# Fitting an antibody to an archaeal Lrp/AsnC regulator

A surface built from both helices and strands poses a mixed chemical problem. Its backbone groups need hydrogen-bond partners, its nonpolar side chains favor burial, and its charges are costly to take out of water. An antibody Fv faced such a site on an Lrp/AsnC family transcriptional regulator from Archaea, whose sequence here may represent a single domain.

Target sequence: MKFEYYVFFEIEVAKLDKIISELMNIPQLKELVLITGQYDLIAKFETENPEELRKVLVETISSIPGVKHTVTATVIERYR

Starting antibody: VH: EVQLVESGGALVQPGRSLRLSCAASGFTSNRLDMHWVRQAPGKGLEWVSGIDGSDGSIGYADSVKGRFTISRDNAKNSLYLQVNSLRAEDTALYYCVKKGWIDDLETNRLDSVYYWGQGTLVTVSS VL: DIVMTQFPLSLPVTPGEPASISCRSSQSLRRGLSSSDVDWYLQKPGQSPQLLIYLTSERLSGVPDRFSGSGSGTDFTLKISRVEAEDVGVYYCMQDPGTLTFGQGTRLEIK

Modelled complex:
Amino acid sequence: MKFEYYVFFEIEVAKLDKIISELMNIPQLKELVLITGQYDLIAKFETENPEELRKVLVETISSIPGVKHTVTATVIERYR
Amino acid sequence: EVQLVESGGALVQPGRSLRLSCAASGFTSNRLDMHWVRQAPGKGLEWVSGIDGSDGSIGYADSVKGRFTISRDNAKNSLYLQVNSLRAEDTALYYCVKKGWIDDLETNRLDSVYYWGQGTLVTVSS
Amino acid sequence: DIVMTQFPLSLPVTPGEPASISCRSSQSLRRGLSSSDVDWYLQKPGQSPQLLIYLTSERLSGVPDRFSGSGSGTDFTLKISRVEAEDVGVYYCMQDPGTLTFGQGTRLEIK
């Protein structure tokens, strides 16, 4: 069973390149985009269980310098 | 639980040196920004020095450049400040300040904030 | 160099009345985005600074809802809707452009 998540990031812009490089090393990462508006980045993750995503957030993402704020949205249903 | 404990402050004569230490515990990462902030008696908060978590680059306030040296030991989760050639105006409570995370389980949010220790007092007096 | 300017520097308030503290940054920290962020601290007499508000408007868990933060760009405000005796102390705003840059502090006292 596949679980899908979108993680929205607010970051220190001066650290953008380093943050992107560290996120790209996460095996569960499927998409990563730089966006306009309230947030700076959106990352799509796919995991085999919800505990796996929380481990990525707490152990990996929380250690990346320059990440100020994240919000995680779980995909309930995909229409396309 | 997150904790920062400073030590090494003392009463010393001008021109002397001290080594300030800060032991960090309970943090999920040793890769986030760390700083020293001081407060002279009756005065405001003044940034002294910091280590950038992303590349390890080091900064100093102009008032301490050449006299103070910041360092860290990631294996011990410790931050240090070597304070040399102390002057009367260096008299202050020195705080260790480290970036850490707030995990809000109810809203699926992770936010980073700075945590503060209790401070260690350096008094420079003739 | 970024300078944070607080006003007023001294704020005598009657208990139960609102209070407002302003913080102005000499320049905006966010390029191409909607806002810069500040943190607000309260230092009670004899204590270390305590975080009240982070990310400009986010209240730390356990901080009473009479405290609120707002602002964007270079202008930021901390409001206390009804001042209580326990709110006495010095309030600092802070930005992190790579160093920790503090306002001068606002001393709030009961008159």
């Amino acid at each position: 069973m596949k679980f899908e998540y979108y993680v929205f990031f607010e970051i220190e812009v001066a650290k953008l390149d380093k943050i992107i490089s560290e996120l790209m090393n996460i095996p569960q990462l499927k998409e990563l985009v730089l966006i306009t508006g309230q947030y700076d980045l959106i990352a799509k993750f796919e995991t085999e269980n919800p505990e796996e995503l929380r481990k990525v957030l707490v152990e990996t993402i929380s250690s990346i310098p320059g990440v100020k704020h994240t919000v995680t949205a779980t995909v309930i249903e995909r229409y396309r | 639980e997150v904790q920062l404990v400073e030590s090494g402050g003392a009463l010393v004569q001008p021109g002397r040196s001290l080594r300030l230490s800060c032991a960090a515990s309970g943090f999920t990462s040793n890769r986030l920004d760390m700083h020293w902030v001081r407060q002279a008696p009756g005065k405001g908060l003044e940034w002294v020095s910091g280590i950038d978590g992303s590349d390890g680059s080091i900064g100093y306030a102009d008032s301490v450049k050449g006299r103070f040296t910041i360092s860290r030991d990631n294996a011990k989760n410790s931050l240090y400040l070597q304070v040399n050639s102390l002057r009367a105006e260096d008299t202050a409570l020195y705080y260790c300040v480290k970036k850490g995370w707030i995990d809000d389980l109810e809203t699926n949010r992770l936010d980073s904030v700075y945590y503060w220790g209790q401070g260690t007092l350096v008094t420079v007096s003739s | 160099d970024i300078v944070m300017t607080q006003f007023p520097l001294s704020l005598p308030v009657t208990p139960g009345e609102p209070a407002s503290i302003s913080c102005r940054s000499s320049q905006s920290l966010r390029r191409g985005l909607s806002s810069s962020d500040v943190d607000w601290y309260l230092q009670k007499p004899g204590q270390s600074p305590q975080l009240l508000i982070y990310l400009t408007s986010e209240r730390l868990s356990g901080v009473p809802d009479r405290f609120s933060g707002s602002g964007s760009g270079t202008d930021f405000t901390l409001k206390i809707s009804r001042v209580e005796a326990e709110d006495v102390g010095v309030y600092y705003c802070m930005q992190d452009p790579g160093t920790l840059t503090f306002g001068q502090g606002t001393r709030l006292e009961i008159k």

All complexes were modeled, and all binding outcomes were predicted from them rather than measured. Each trial edited the best design so far, the incumbent, and was judged against it. Antibody residues are labeled heavy or light, and residues without that label belong to the target. Numbering runs sequentially along each chain and follows no antibody convention.

## Heavy CDR3 along the helix and strand

Trial 1 tried heavy D103I, and predicted binding rose. The aspartate had formed a salt bridge with R54, whereas isoleucine rested against V58 on the same helix. The heavy L105 backbone gained a hydrogen bond to R54 and heavy N108 reached L57, although heavy L32 left S63 and P65. Nonpolar packing apparently served this position better than a charge pair. The edit entered the incumbent.

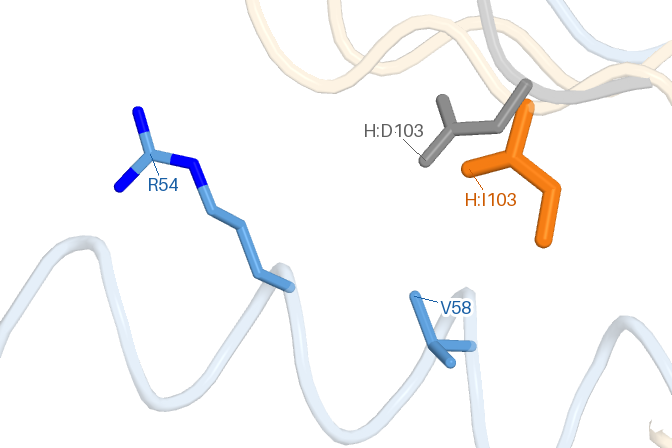
Heavy D103I is shown with R54 and V58, with the old side chain gray, the new one orange and target residues blue. Throughout, dashed lines are the polar contacts of just the one model drawn; the text follows the consensus of the predictions, so the two can differ.

Trial 2 paired heavy L105P with light R31S, and the predicted call was worse. Heavy L105 had both packed against R54 and hydrogen-bonded to it through the backbone, but proline only grazed it. Light position 31 brushed V13 before and after. The proline was therefore the likelier cause, though this pair could not establish that.

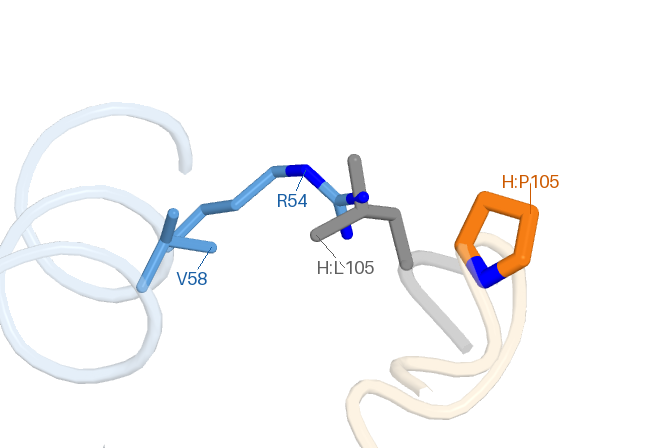
Heavy L105P is shown with R54 and V58.

Trial 3 evaluated heavy S112P, which greatly hurt predicted binding. The serine had lain against K68 and paired with its backbone; after the edit, the antibody could not be placed reliably on the target. Proline lacks an amide hydrogen and restricts backbone angles, so it plausibly disrupted the pairing with this strand.

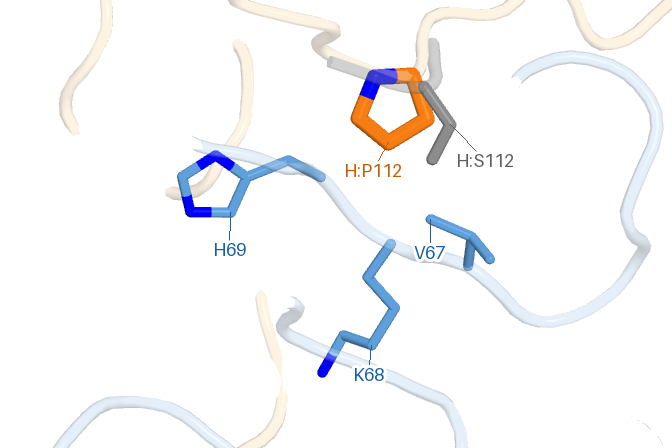
Heavy S112P is shown with V67, K68 and H69.

Trial 4 tried heavy D111S with heavy S112P, and modeled binding dropped sharply. Heavy D111 had hydrogen-bonded to H69, next to the serine's hold on K68. Again no dependable binding geometry emerged. Since proline alone had done as much, the trial showed only that heavy D111S could not rescue it.

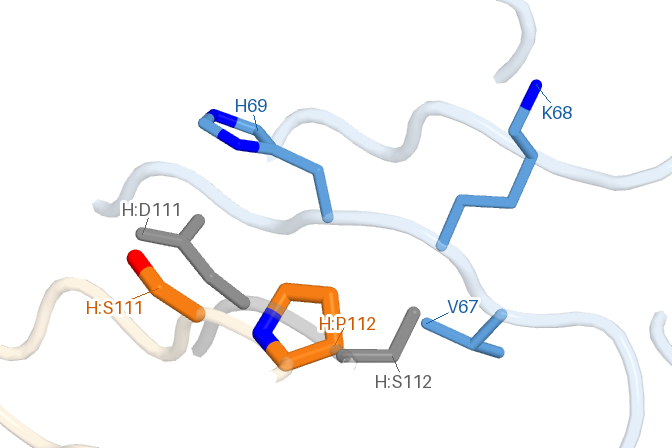
Heavy D111S and heavy S112P are shown with V67, K68 and H69.

## Heavy CDR2 and the surrounding loops

Trial 5 combined heavy S54T with light S34Y, and the prediction came out worse. Heavy S54 had touched K15 and P65; threonine lay against K15 and K18 and hydrogen-bonded to K15. Meanwhile, light S34's hydrogen bonds with the I11 backbone and D40 disappeared, and tyrosine found no lasting contact. Either change could have outweighed the new hydrogen bond.

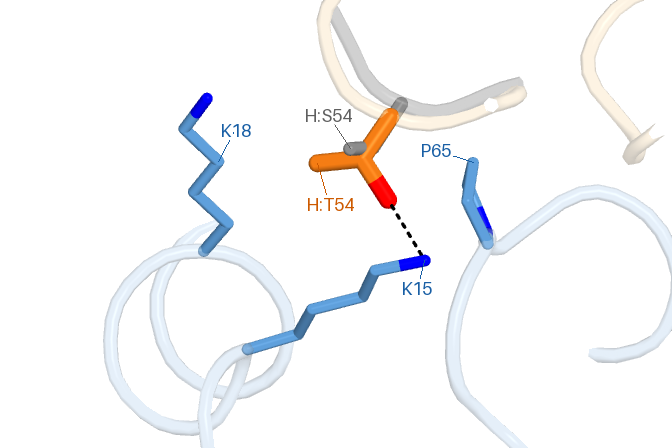
Heavy S54T is shown with K15, K18 and P65.

Trial 6 evaluated heavy G53S with heavy N108T, which together hurt predicted binding. Heavy position 53 lost only a faint contact with P65. In CDR3, heavy N108 had spanned L53, L57 and T72, whereas threonine engaged T72 alone. Heavy L110 also lost its packing against I61 and S62 and a hydrogen bond to T70. A looser fit along the helix was a plausible cause, though neither edit was isolated.

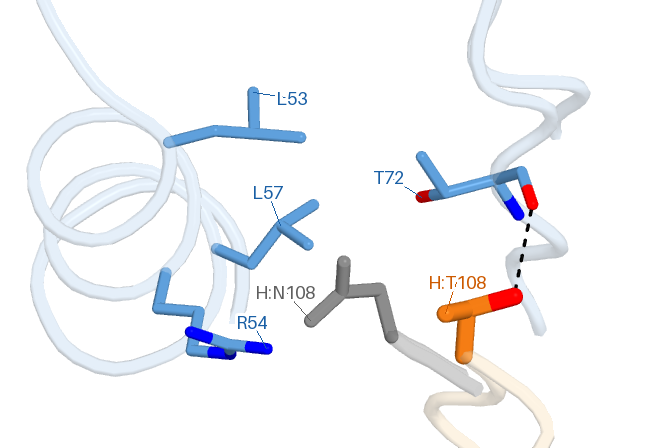
Heavy N108T is shown with L53, R54, L57 and T72.

Trial 7 tried heavy R31F with heavy D52E, and binding fell steeply in the model. Heavy R31 had formed a salt bridge with E22, hydrogen-bonded to S63 and leaned on P65. Phenylalanine kept none of this, and heavy S29 slipped off S63. Glutamate at heavy position 52 preserved the salt bridge to K15, so suspicion fell mainly on losing the arginine.

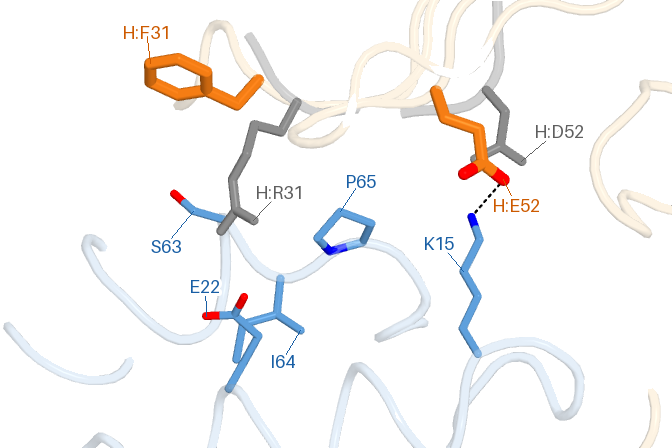
Heavy R31F and heavy D52E are shown with K15, E22, S63 and P65.

Trial 8 paired heavy S54G with heavy I58T, and the predicted call was better. Glycine gave up the serine's contact with K15 and only skimmed P65, while heavy position 58 had no stable target contact in either form. Elsewhere, heavy W101 reached K68 and heavy R31 lost a hydrogen bond to S63. These contacts did not explain the gain, although glycine may have eased the loop's conformation. Both edits were carried forward.

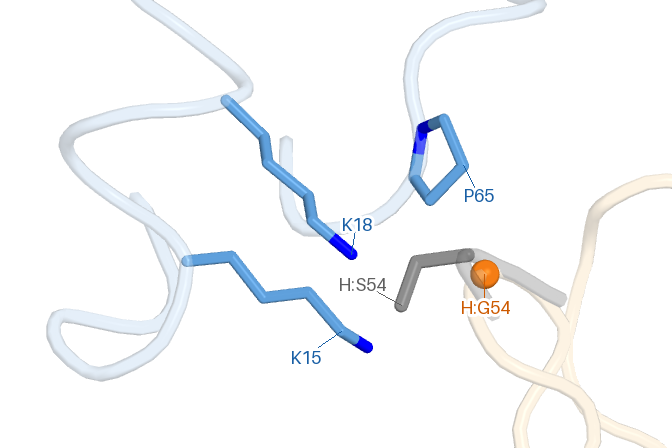
Heavy S54G is shown with K15, K18 and P65.

## Heavy CDR1 and CDR3 around the helix

Trial 9 evaluated heavy T28G with heavy I103P, which badly hurt predicted binding. Glycine lost the threonine's marginal contact with S62, and proline lost the isoleucine's packing against V58. Heavy L105 also stopped packing against R54, and heavy N108 left L53 and L57. This suggested that proline had bent CDR3 away from the helix, though glycine may have contributed to the outcome.

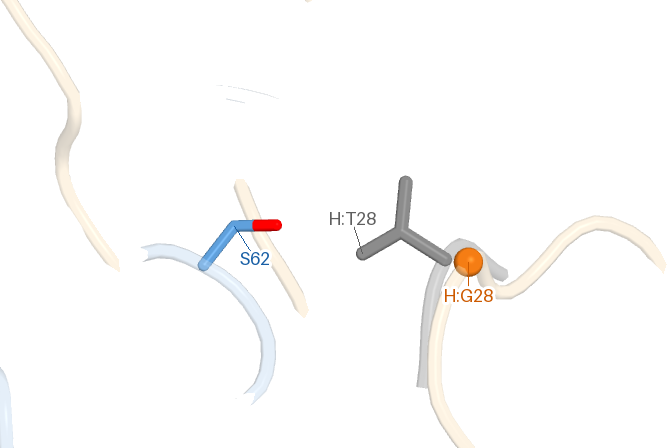
Heavy T28G is shown with S62.

Trial 10 tried heavy L105P alone, and predicted binding dropped sharply. The backbone hydrogen bond and packing at R54 again dwindled to a glancing touch. Heavy N108 also lost L53, and heavy L110 lost S62. Proline was thus sufficient to do harm, probably by distorting the loop beyond its own position.

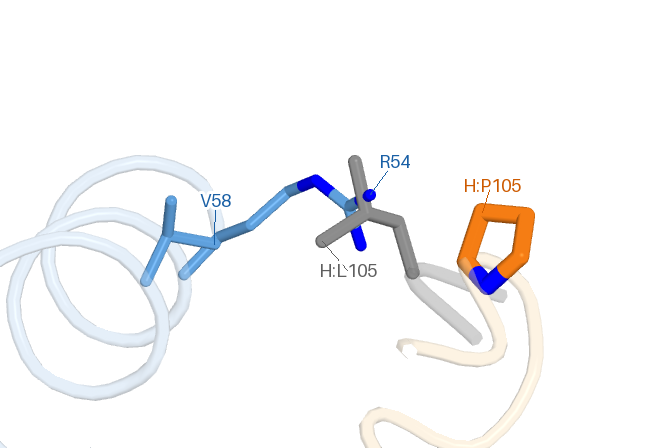
Heavy L105P is shown beside R54 and V58.

Trial 11 made heavy L105E, and the computed verdict was worse. Glutamate still lay against R54 but formed no salt bridge, and the backbone hydrogen bond vanished, as did heavy N108's contact with L53. Opposite charges need suitable geometry to pair, and leucine seemingly positioned this loop better.

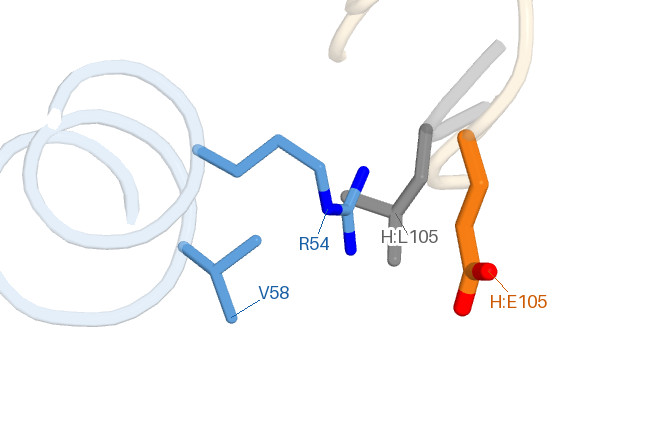
Heavy L105E is shown with R54 and V58.

Trial 12 evaluated heavy S29R with heavy S112T, which severely hurt modeled binding. Arginine lost the contact that heavy S29 had made with S63. Threonine retained the interactions with K68, but heavy W101 lost K68, heavy N108 lost L53 and heavy L110 lost a hydrogen bond to H69. New light-chain contacts with target L34 and D40 did not compensate. Extra bulk at either serine could have been responsible.

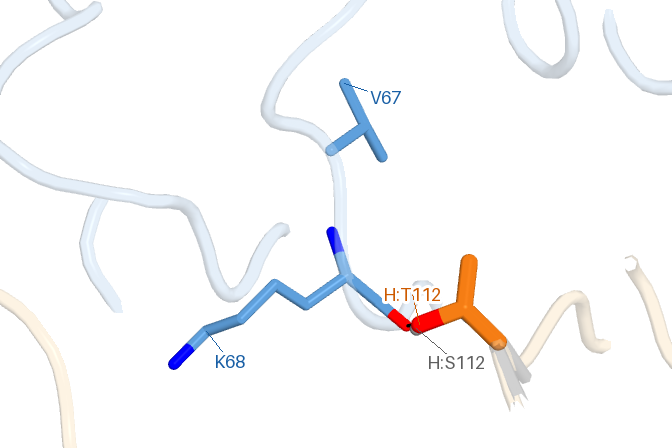
Heavy S112T is shown with V67 and K68.

Trial 13 tried heavy R31L, and predicted binding dropped. Like phenylalanine earlier, leucine lost the contacts with E22, S63 and P65, and heavy S29 again left S63. This single edit supported the inference that the position depended on arginine's reach, charge and hydrogen bonding, which nonpolar bulk could not replace.

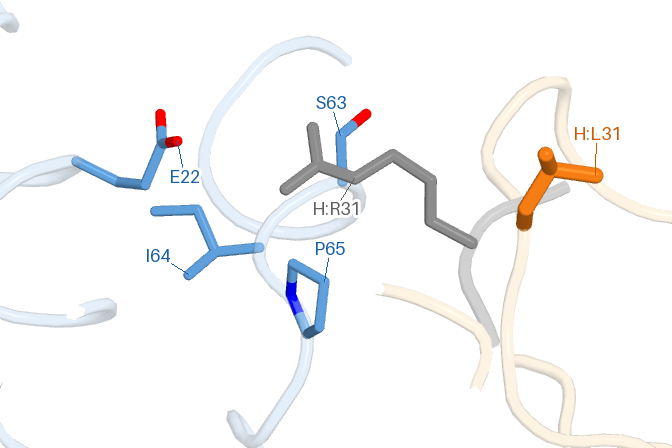
Heavy R31L is shown with E22, S63, I64 and P65.

## Heavy position 101 and the light chain

Trial 14 made heavy W101L, and the predicted call was far worse. Tryptophan had covered S62, V67 and K68 while hydrogen-bonding to the S62 backbone. Leucine merely touched S62. Heavy N108 lost L53, heavy L110 lost L57 and heavy S112 lost a hydrogen bond to K68, suggesting that the broad ring had helped seat the whole loop.

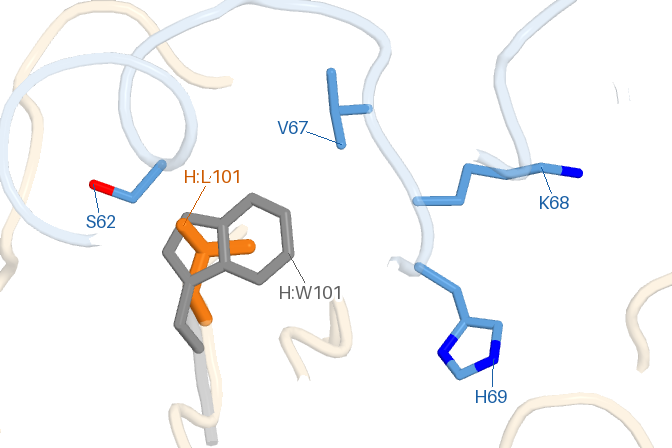
Heavy W101L is shown with S62, V67, K68 and H69.

Trial 15 evaluated heavy W101F with light V38L, which together helped predicted binding. Phenylalanine gave up the tryptophan's hydrogen bond and its K68 contact but, unlike leucine, covered both S62 and V67. Heavy R31 regained its hydrogen bond to S63. A flat aromatic face therefore seemed more important than the indole's hydrogen bond. Light position 38 made no persistent target contact in either form but might have acted through internal packing, so the credit could not be divided. Both edits joined the incumbent.

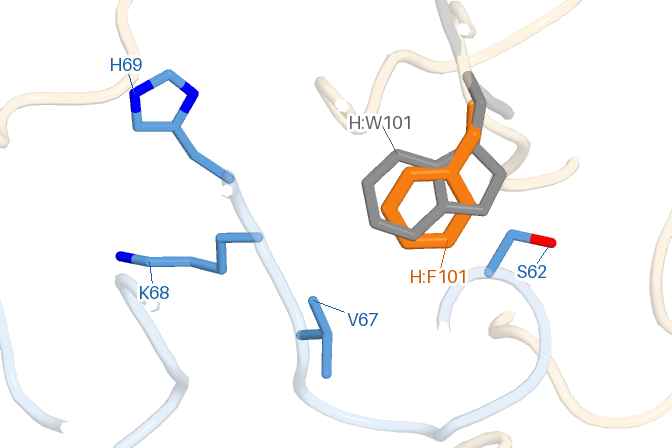
Heavy W101F is shown with S62, V67, K68 and H69.

Trial 16 tried light R31S, and modeled binding held about steady. Arginine had only brushed V13 and G37, and serine made no lasting contact, while heavy T28 gained a hydrogen bond to the S62 backbone. The result fitted a peripheral position and pointed further to proline as the problem in trial 2. The incumbent was unchanged.

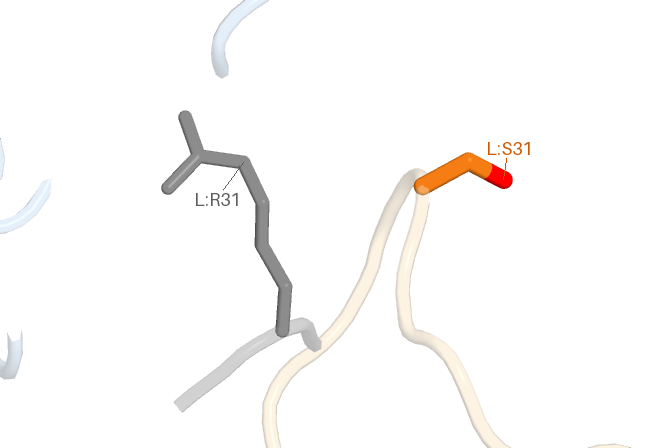
Light R31S is shown with the old antibody laid onto the new pose and no target residue near enough to draw.

## The assembled interface

The best design came from trial 15 and carried heavy S54G, heavy I58T, heavy W101F, heavy D103I and light V38L. It was predicted to bind far better than the starting antibody, with a confidently modeled interface.

Final antibody: VH: EVQLVESGGALVQPGRSLRLSCAASGFTSNRLDMHWVRQAPGKGLEWVSGIDGGDGSTGYADSVKGRFTISRDNAKNSLYLQVNSLRAEDTALYYCVKKGFIIDLETNRLDSVYYWGQGTLVTVSS VL: DIVMTQFPLSLPVTPGEPASISCRSSQSLRRGLSSSDLDWYLQKPGQSPQLLIYLTSERLSGVPDRFSGSGSGTDFTLKISRVEAEDVGVYYCMQDPGTLTFGQGTRLEIK

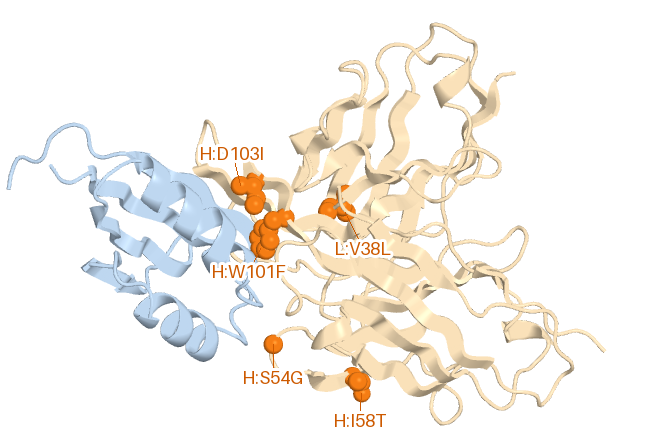
The final complex is shown with the target pale blue, the antibody pale orange and side chains that differ from the start as orange spheres.

The predictions favored a heavy CDR3 that joined nonpolar packing on the helix to backbone pairing with the strand. On the helix side, that meant an aromatic ring at heavy 101 over S62 and V67, isoleucine at heavy 103 against V58, and leucine at heavy 105 beside R54. Heavy N108 and heavy L110 bridged helix and strand, heavy D111 hydrogen-bonded to H69, and a small serine at heavy 112 paired with K68.

Around this core, the favored design kept salt bridges from heavy R31 to E22, heavy D52 to K15, heavy K99 to E12 and light D37 to K68, although only heavy R31 was tested alone. Glycine at heavy 54 with threonine at heavy 58 was favored as a pair, as was phenylalanine at heavy 101 with leucine at light 38.

The predictions disfavored proline at heavy 105 and 112, and probably at heavy 103, along with leucine at heavy 101, glutamate at heavy 105 and nonpolar replacements for heavy R31. Larger side chains at heavy 29, 53, 54 and 112 or light 34 also warranted caution, though that evidence came from paired edits.